Client: Which surface of the nodulation protein NolR does this minibinder cover?

Target sequence: MNFRMEHTMQPLPPEKHEDAEIAAGFLSAMANPKRLLILDSLVKEEMAVGALAHKVGLSQSALSQHLSKLRAQNLVSTRRDAQTIYYSSSSDAVLKILGALSDIYGDDTDAVEEKPLVRKSA

Starting binder: SLEDYMKKLKKAAKAGNKKKFAKIADEAYDYIEKNEKKLSKKDQELAYEIFMYIDGFYMYAAQNGWDDDDQ

The predicted pose of the binder on its target:
Amino acid sequence: MNFRMEHTMQPLPPEKHEDAEIAAGFLSAMANPKRLLILDSLVKEEMAVGALAHKVGLSQSALSQHLSKLRAQNLVSTRRDAQTIYYSSSSDAVLKILGALSDIYGDDTDAVEEKPLVRKSA
Amino acid sequence: SLEDYMKKLKKAAKAGNKKKFAKIADEAYDYIEKNEKKLSKKDQELAYEIFMYIDGFYMYAAQNGWDDDDQ
Repeated sequence: MNFRMEHTMQPLPPEKHEDAEIAAGFLSAMANPKRLLILDSLVKEEMAVGALAHKVGLSQSALSQHLSKLRAQNLVSTRRDAQTIYYSSSSDAVLKILGALSDIYGDDTDAVEEKPLVRKSA
Repeated sequence: SLEDYMKKLKKAAKAGNKKKFAKIADEAYDYIEKNEKKLSKKDQELAYEIFMYIDGFYMYAAQNGWDDDDQ
């Protein structure tokens, strides 16, 4: 980290604190093994709740809890078709973070559920 | 019925009973899936409202630190 005497002697401006809060909210929404798997699926294809729940091994209510956290941070979008809700993600930030995690952990990572998603290196 | 599920969800939400809410939500999801081709337009609207209610409850829970996501 590089800092100057002027910046060390002065409080950070309000916009830097606001930027950090936004980034922390985003990272907090992603900081869960199940939500990482959900996001990896949704950046690749649009999915109905039932199919997604089956794919990631959750009850639909547990999936809905995770999806609501992701929707609160605008990381996923919904599309209604009659009684069916489809989810997808077109977030560039999600793609960049998943890509970075894949680059970091793509060969041998922790043995958790995210292994197949994070093991893909480039 | 879907009206009954919505009533039960609202009752569980008002009581703050997250485990009961989740159980009713899963039952409602199962009902909607089983009857997917049989839903009237009125029931399709109510099913959508149920989905939105569940989503709203979980967004509220997350914003107020009530969820069990300990991460």

Consultant: Mainly a target helix running from Q60 to A72, and a neighboring strand and loop carrying R80, Q83 and I85. The binder's second and third helices lie across them, while its acidic tail reaches target N32, R35 and K69. All structures and outcomes here come from prediction, with nothing measured.

Client: The starting design is the incumbent, then. How does E33Y+Y58F+A62P compare?

Consultant: Binder E33 hydrogen-bonds to target Q60, Y58 rests on target S64 and Q65, and A62 meets target K69. This candidate is predicted to diminish binding greatly. F58 keeps its packing, but Y33 and P62 find no stable partner. Proline may also distort the third helix, though the swaps cannot be judged separately.

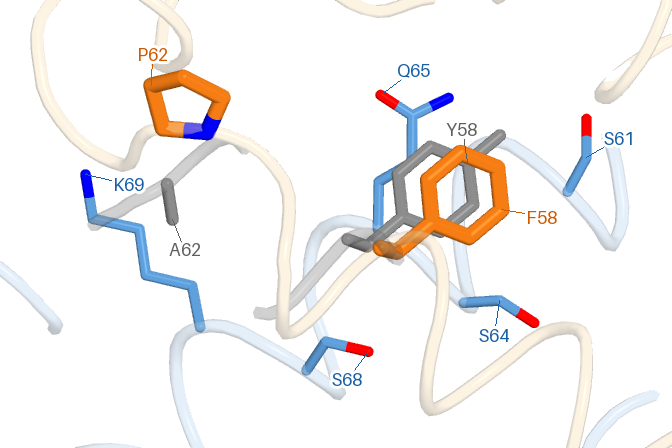
Y58F and A62P near target S61, S64, Q65 and K69, with old side chains gray, new ones orange and target residues blue. The close-ups each come from a single predicted structure, whose polar contacts are dashed; the text follows the consensus of the predictions, so the two can differ.

Client: What about E36A+Q71D?

Consultant: Binder E36 only grazes target Q83, and the terminal Q71 grazes target N32. The prediction is essentially unchanged. A36 stays marginal and D71 merely brushes other target residues, including K34 and H66, so neither position seems to contribute much.

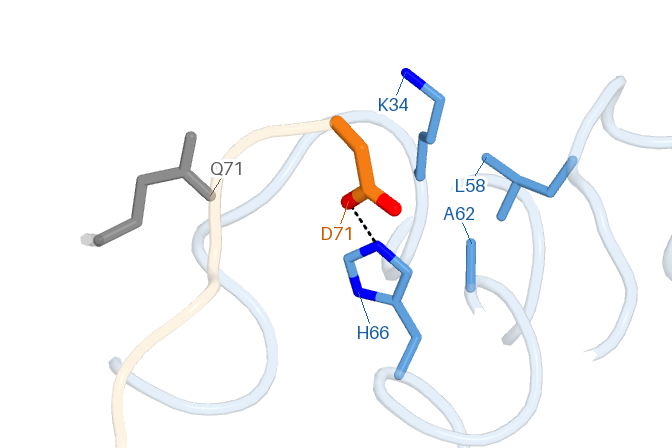
Q71D near target K34, L58, A62 and H66, with the old binder laid onto the new pose.

Client: And E45I+D55E?

Consultant: Both acids form salt bridges, binder E45 with target R80 and D55 with target R71; D55 also hydrogen-bonds to target S68. The pair comes out far behind in the prediction. I45 loses the arginine. E55 keeps R71 and reaches target Y87, but lets go of S68. Either the missing polar partner or the longer acid could be responsible.

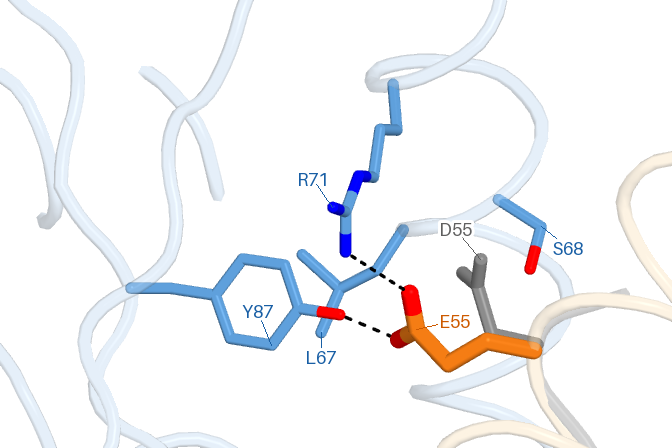
D55E beside target S68, R71 and Y87.

Client: What does L39R+D69N do?

Consultant: Binder L39 leans on target Q83, while D69 bonds to target N32 and pairs with R35 and K69. The swaps are predicted to diminish binding. R39 and N69 hardly reach the target. Binder D70 takes over the salt bridges, which suggests this basic patch attracts an acid, but that does not offset the losses.

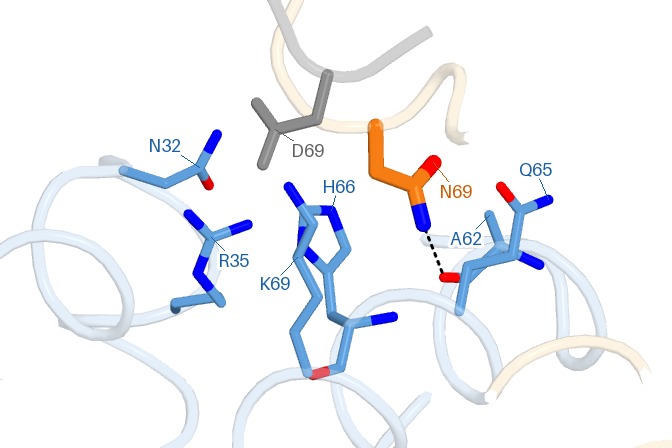
D69N near target N32, R35 and K69.

Client: How does I54Q+Y58T fare?

Consultant: Binder I54 just brushes target S64, beside the Y58 ring on S64 and Q65. This one falls far behind in the prediction. Q54 gains hydrogen bonds to target S61 and S64, and T58 touches Q65 and S68, while binder Y29 loses its bond to S64. The new bonds apparently cannot replace the ring's broad cover.

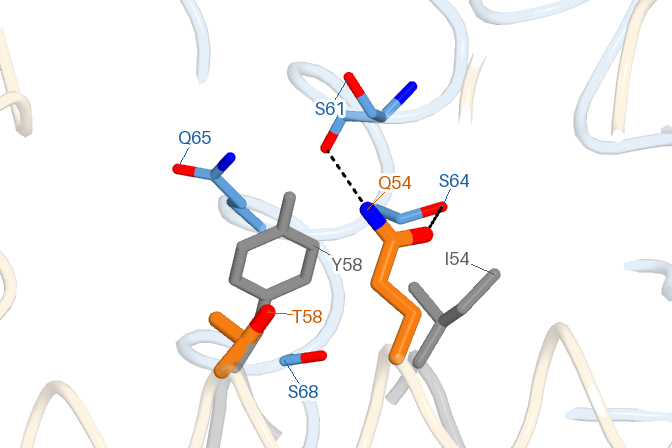
Y58T and I54Q against target S61, S64, Q65 and S68.

Client: What happens with Y29M+A62L?

Consultant: Binder Y29 lies against target Q60 and hydrogen-bonds to S64; A62 touches target K69. Together the swaps are predicted to boost binding, and they make the new incumbent. M29 settles on Q60 and S61, and L62 stays on K69. Flexible methionine may fit the helix better, and leucine may cover more of the lysine's hydrocarbon stem.

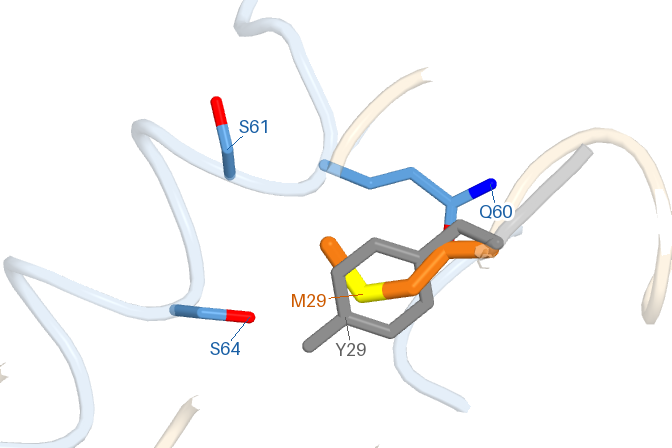
Y29M beside target Q60, S61 and S64.

Client: On that background, how is E33D+Q44K+Y58F?

Consultant: Binder E33 bonds to target Q60, Q44 sits against target Q83, and Y58 covers target S64 and Q65. The candidate comes out behind in the prediction. Every replacement keeps the same partners, so the contacts offer no explanation. A lysine near target R80 could be unfavorable, but that is conjecture.

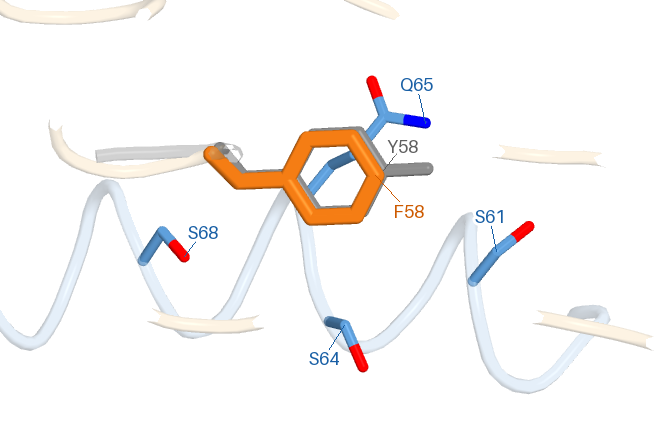
Y58F beside target S61, S64 and Q65.

Client: And A22Y+M29I+Y48A?

Consultant: The backbone of binder A22 bonds to target S61, M29 lies on target Q60 and S61, and Y48 spans target R80 and I85. The set is predicted to diminish binding sharply. The model cannot place the binder reliably, so there are no new contacts to trust. Crowding at 22, branching at 29 and the missing ring at 48 are all possible causes.

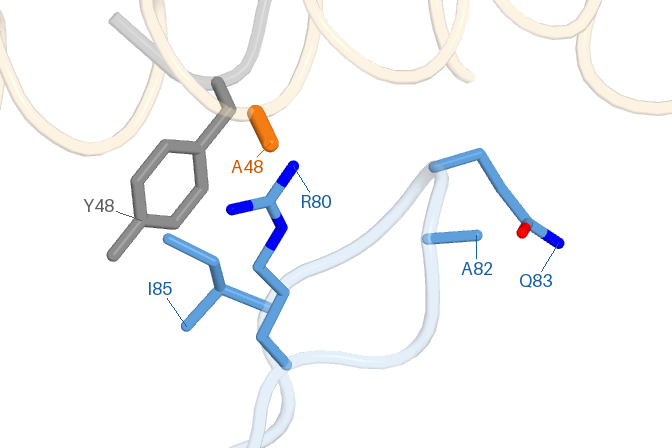
Y48A with target R80, A82, Q83 and I85.

Client: Where does E36A+E45Q+M59Q land?

Consultant: Binder E36 has a backbone bond to target Q83, E45 pairs with target R80, and M59 rests on target S68 and A72. It draws level in the prediction, and the incumbent stays. A36 hardly touches Q83, Q45 hydrogen-bonds to R80, and Q59 keeps S68. A neutral polar partner for R80 seems tolerable.

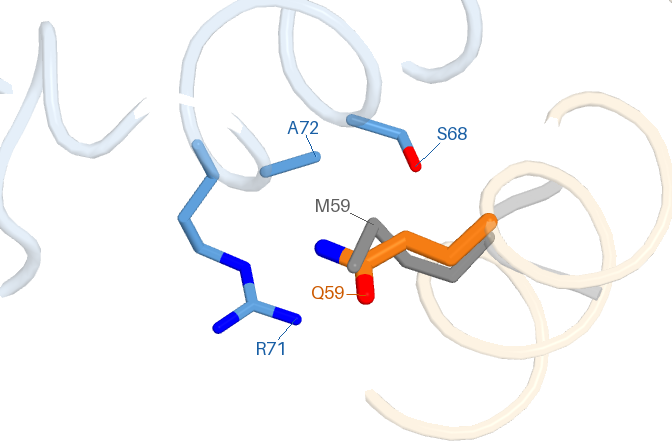
M59Q near target S68, R71 and A72.

Client: What of L39I+Y48R?

Consultant: Binder L39 contacts target Q83, and Y48 lies over target R80 and I85. The prediction puts this pair far behind. I39 retains only a glancing contact, R48 brings positive charge close to R80, and binder E45 loses its salt bridge there. Repulsion in place of aromatic packing is a likely reason.

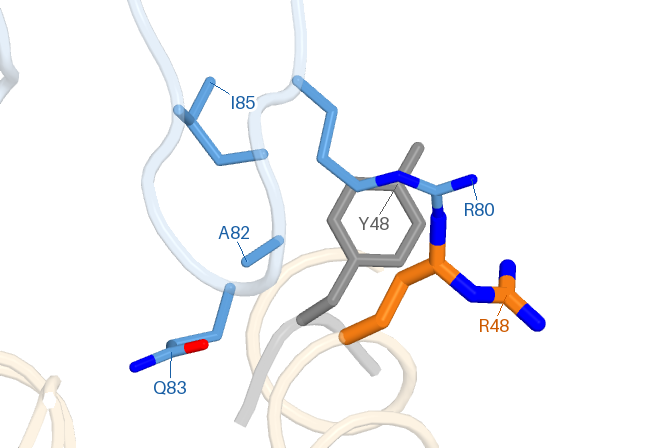
Y48R near target R80, Q83 and I85.

Client: How about A47G+Y58F?

Consultant: Binder A47 touches target Q83, and Y58 sits on target S64 and Q65. Predicted binding holds about steady, so neither swap is kept. G47 mostly withdraws from Q83, while F58 covers S61, S64 and Q65. The tyrosine hydroxyl looks dispensable, which suggests the earlier setbacks involving F58 owe more to its companion swaps.

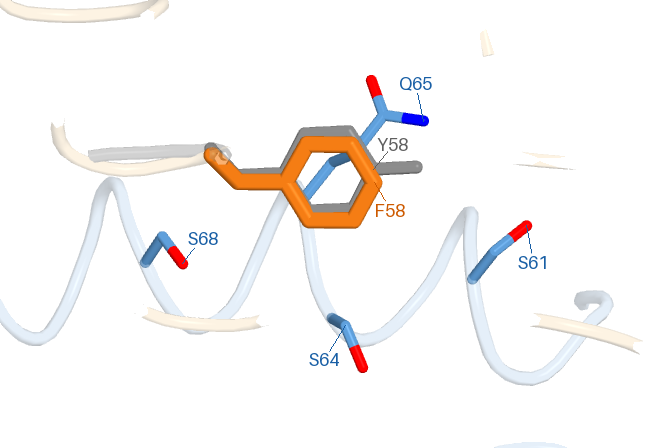
Y58F against target S61, S64 and Q65.

Client: And F51N+M52V+D68P?

Consultant: Binder F51 packs against target I85, which M52 only skims, and D68 lies loosely by target Q65 and K69. The trio comes out ahead in the prediction and becomes the incumbent. N51 keeps I85 and hydrogen-bonds to the backbone of target Q83; V52 remains peripheral. P68 nestles against target Q65, H66 and K69. The added bond and a stiffer tail could both help.

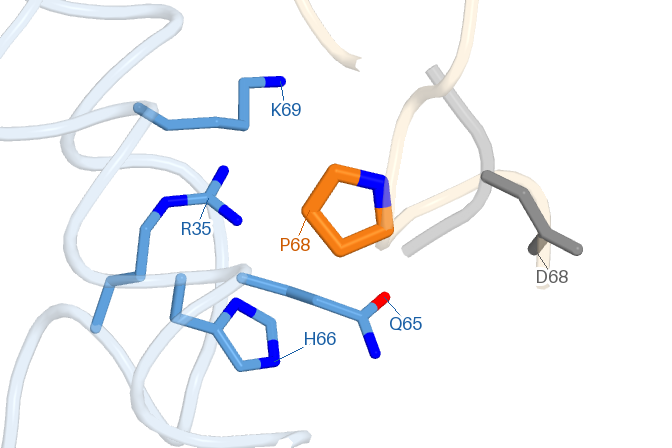
D68P beside target Q65, H66 and K69.

Client: What does E36Q+D67A give?

Consultant: Binder E36 has its backbone bond to target Q83, and D67 forms a salt bridge with target K69. A large drop in binding is predicted. Q36 only skims target Q83 and T84, and A67 loses touch, although binder D70 picks up R35 and K69. Since candidates with alanine at 36 hold level, losing D67 is the likelier cause.

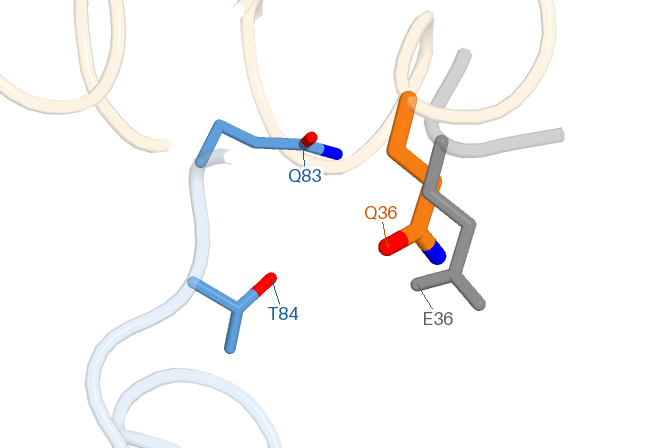
E36Q near target Q83 and T84.

Client: How does A47G+M59D compare?

Consultant: Binder A47 meets target Q83, while M59 now lies across target S68, R71 and A72. This candidate is predicted to boost binding, and both swaps carry forward. G47 again pulls back from Q83, and D59 joins binder D55 in pairing with R71. With G47 previously part of a level result, the new salt bridge is the more plausible source, though it is never tested alone.

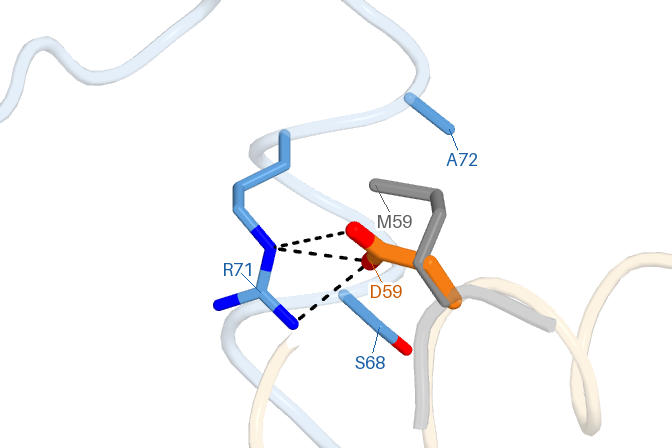
M59D beside target S68, R71 and A72.

Client: What about I54S+Y58H?

Consultant: Binder I54 is at the fringe of target S64, and Y58 covers S61, S64 and Q65. The pair comes out behind in the prediction. S54 stays at the fringe, and H58 keeps those partners while adding bonds to target S64 and S68. Binder M29 slips off S61. Smaller, more polar side chains may pack less well here, or weaken the binder's own core.

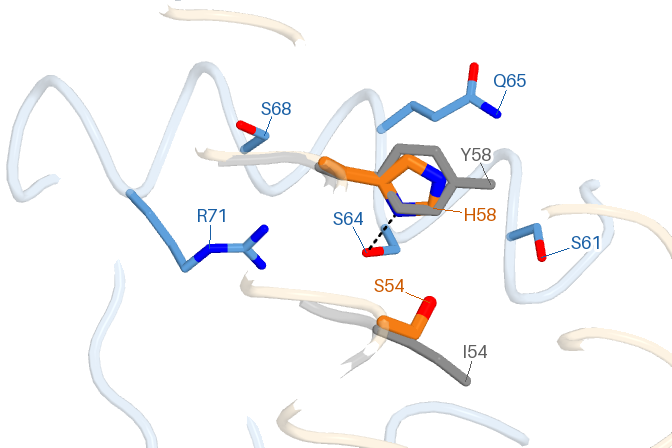
Y58H and I54S near target S61, S64, Q65 and S68.

Client: And D26A+Y58G?

Consultant: Binder D26 hydrogen-bonds to the backbone of target Q60 and S61 and to the S61 side chain, and Y58 covers the adjoining helix face. These swaps are predicted to diminish binding greatly. A26 makes no lasting contact, and G58 offers just a backbone bond to target S64. An aspartate suits the exposed amides at a helix's start, so the binder probably loses that cap along with the ring's packing.

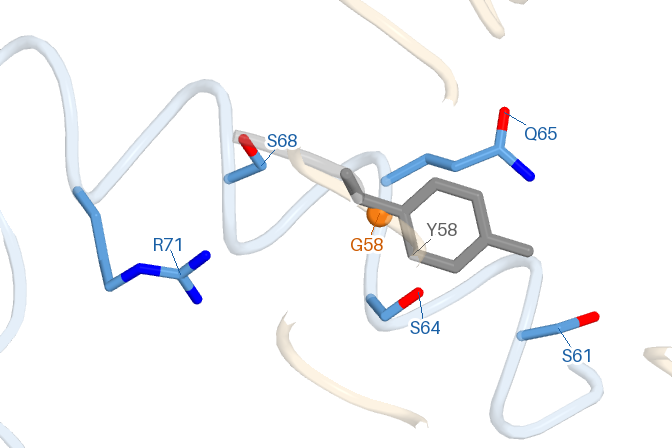
Y58G near target S61, S64 and Q65.

Client: How does Y48S+Y58N+L62N do?

Consultant: Binder Y48 packs against target R80, Q83 and I85, Y58 against target S61, S64 and Q65, and L62 against target S68 and K69. The result is far behind in the prediction. S48 bonds to R80, N58 keeps Q65 and gains a backbone bond to S68, and N62 bonds to K69. Yet packing shrinks and binder E45 loses R80. Even this polar surface seems to favor bulky cover.

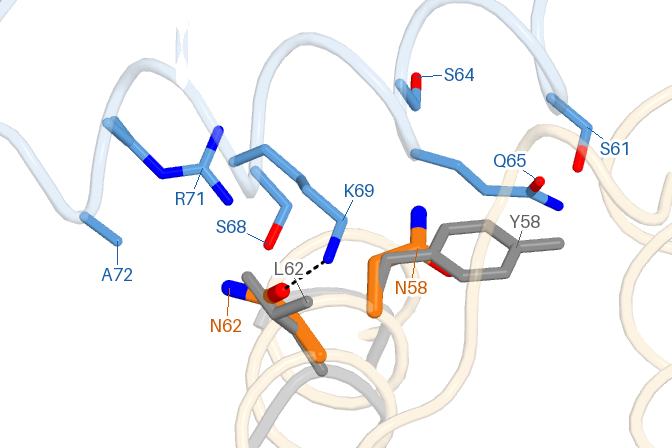
Y58N and L62N along target S61, S64, Q65, S68 and K69.

Client: What happens with E33Y+D67Y+P68E?

Consultant: Binder E33 bonds to target Q60, D67 pairs with target K69, and P68 rests on target Q65 and K69. The combination is predicted to diminish binding. Y33 moves to target G50, Y67 covers Q65 and K69 and bonds to S68, and E68 finds no steady partner. The added rings apparently do not repay the lost polar contacts and proline packing.

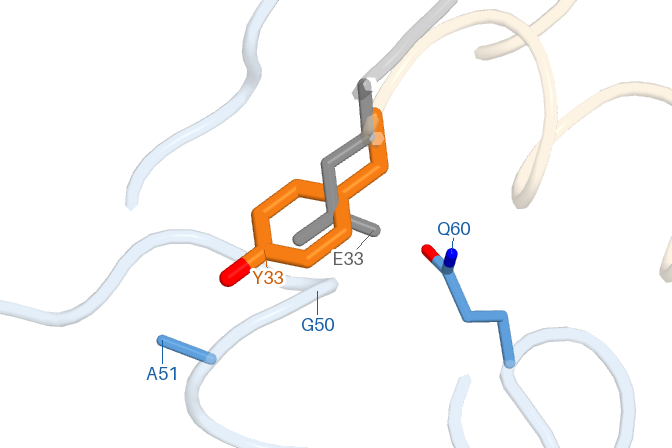
E33Y near target G50, A51 and Q60.

Client: Which design is best overall?

Consultant: The incumbent carrying Y29M+A47G+F51N+M52V+D55's neighbor swap M59D, together with A62L+D68P. It comes out far ahead of the start in the prediction, with a confidently modelled interface.

Final binder: SLEDYMKKLKKAAKAGNKKKFAKIADEAMDYIEKNEKKLSKKDQELGYEINVYIDGFYDYALQNGWDPDDQ

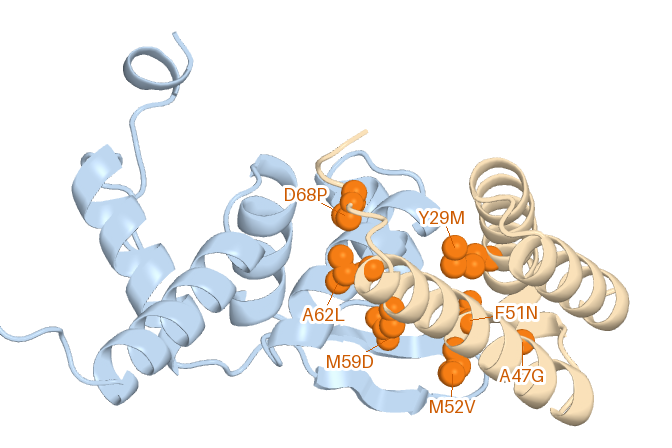
The final complex, with the target pale blue, the binder pale orange and side chains that differ from the start as orange spheres.

Client: So what does this target want from a binder?

Consultant: The predictions favor acids facing its basic residues: binder D55 and D59 at target R71, D67 and D69 around target K69 and R35, and glutamate or glutamine at 45 for target R80. They also favor D26 capping the target helix, E33 bonding to target Q60, and N51 reaching the backbone of target Q83.

Between those polar contacts, they favor packing: tyrosine at binder 48 over target R80 and I85, tyrosine or phenylalanine at 58 over target S61, S64 and Q65, and M29, L62 and P68 along the same target helix. Candidates fare worse when they put small or polar residues in place of those rings, bring positive charge near R80, strip acids from 26, 67 or 69, or put proline at 62. Because the swaps come in groups, each single-position preference remains an inference.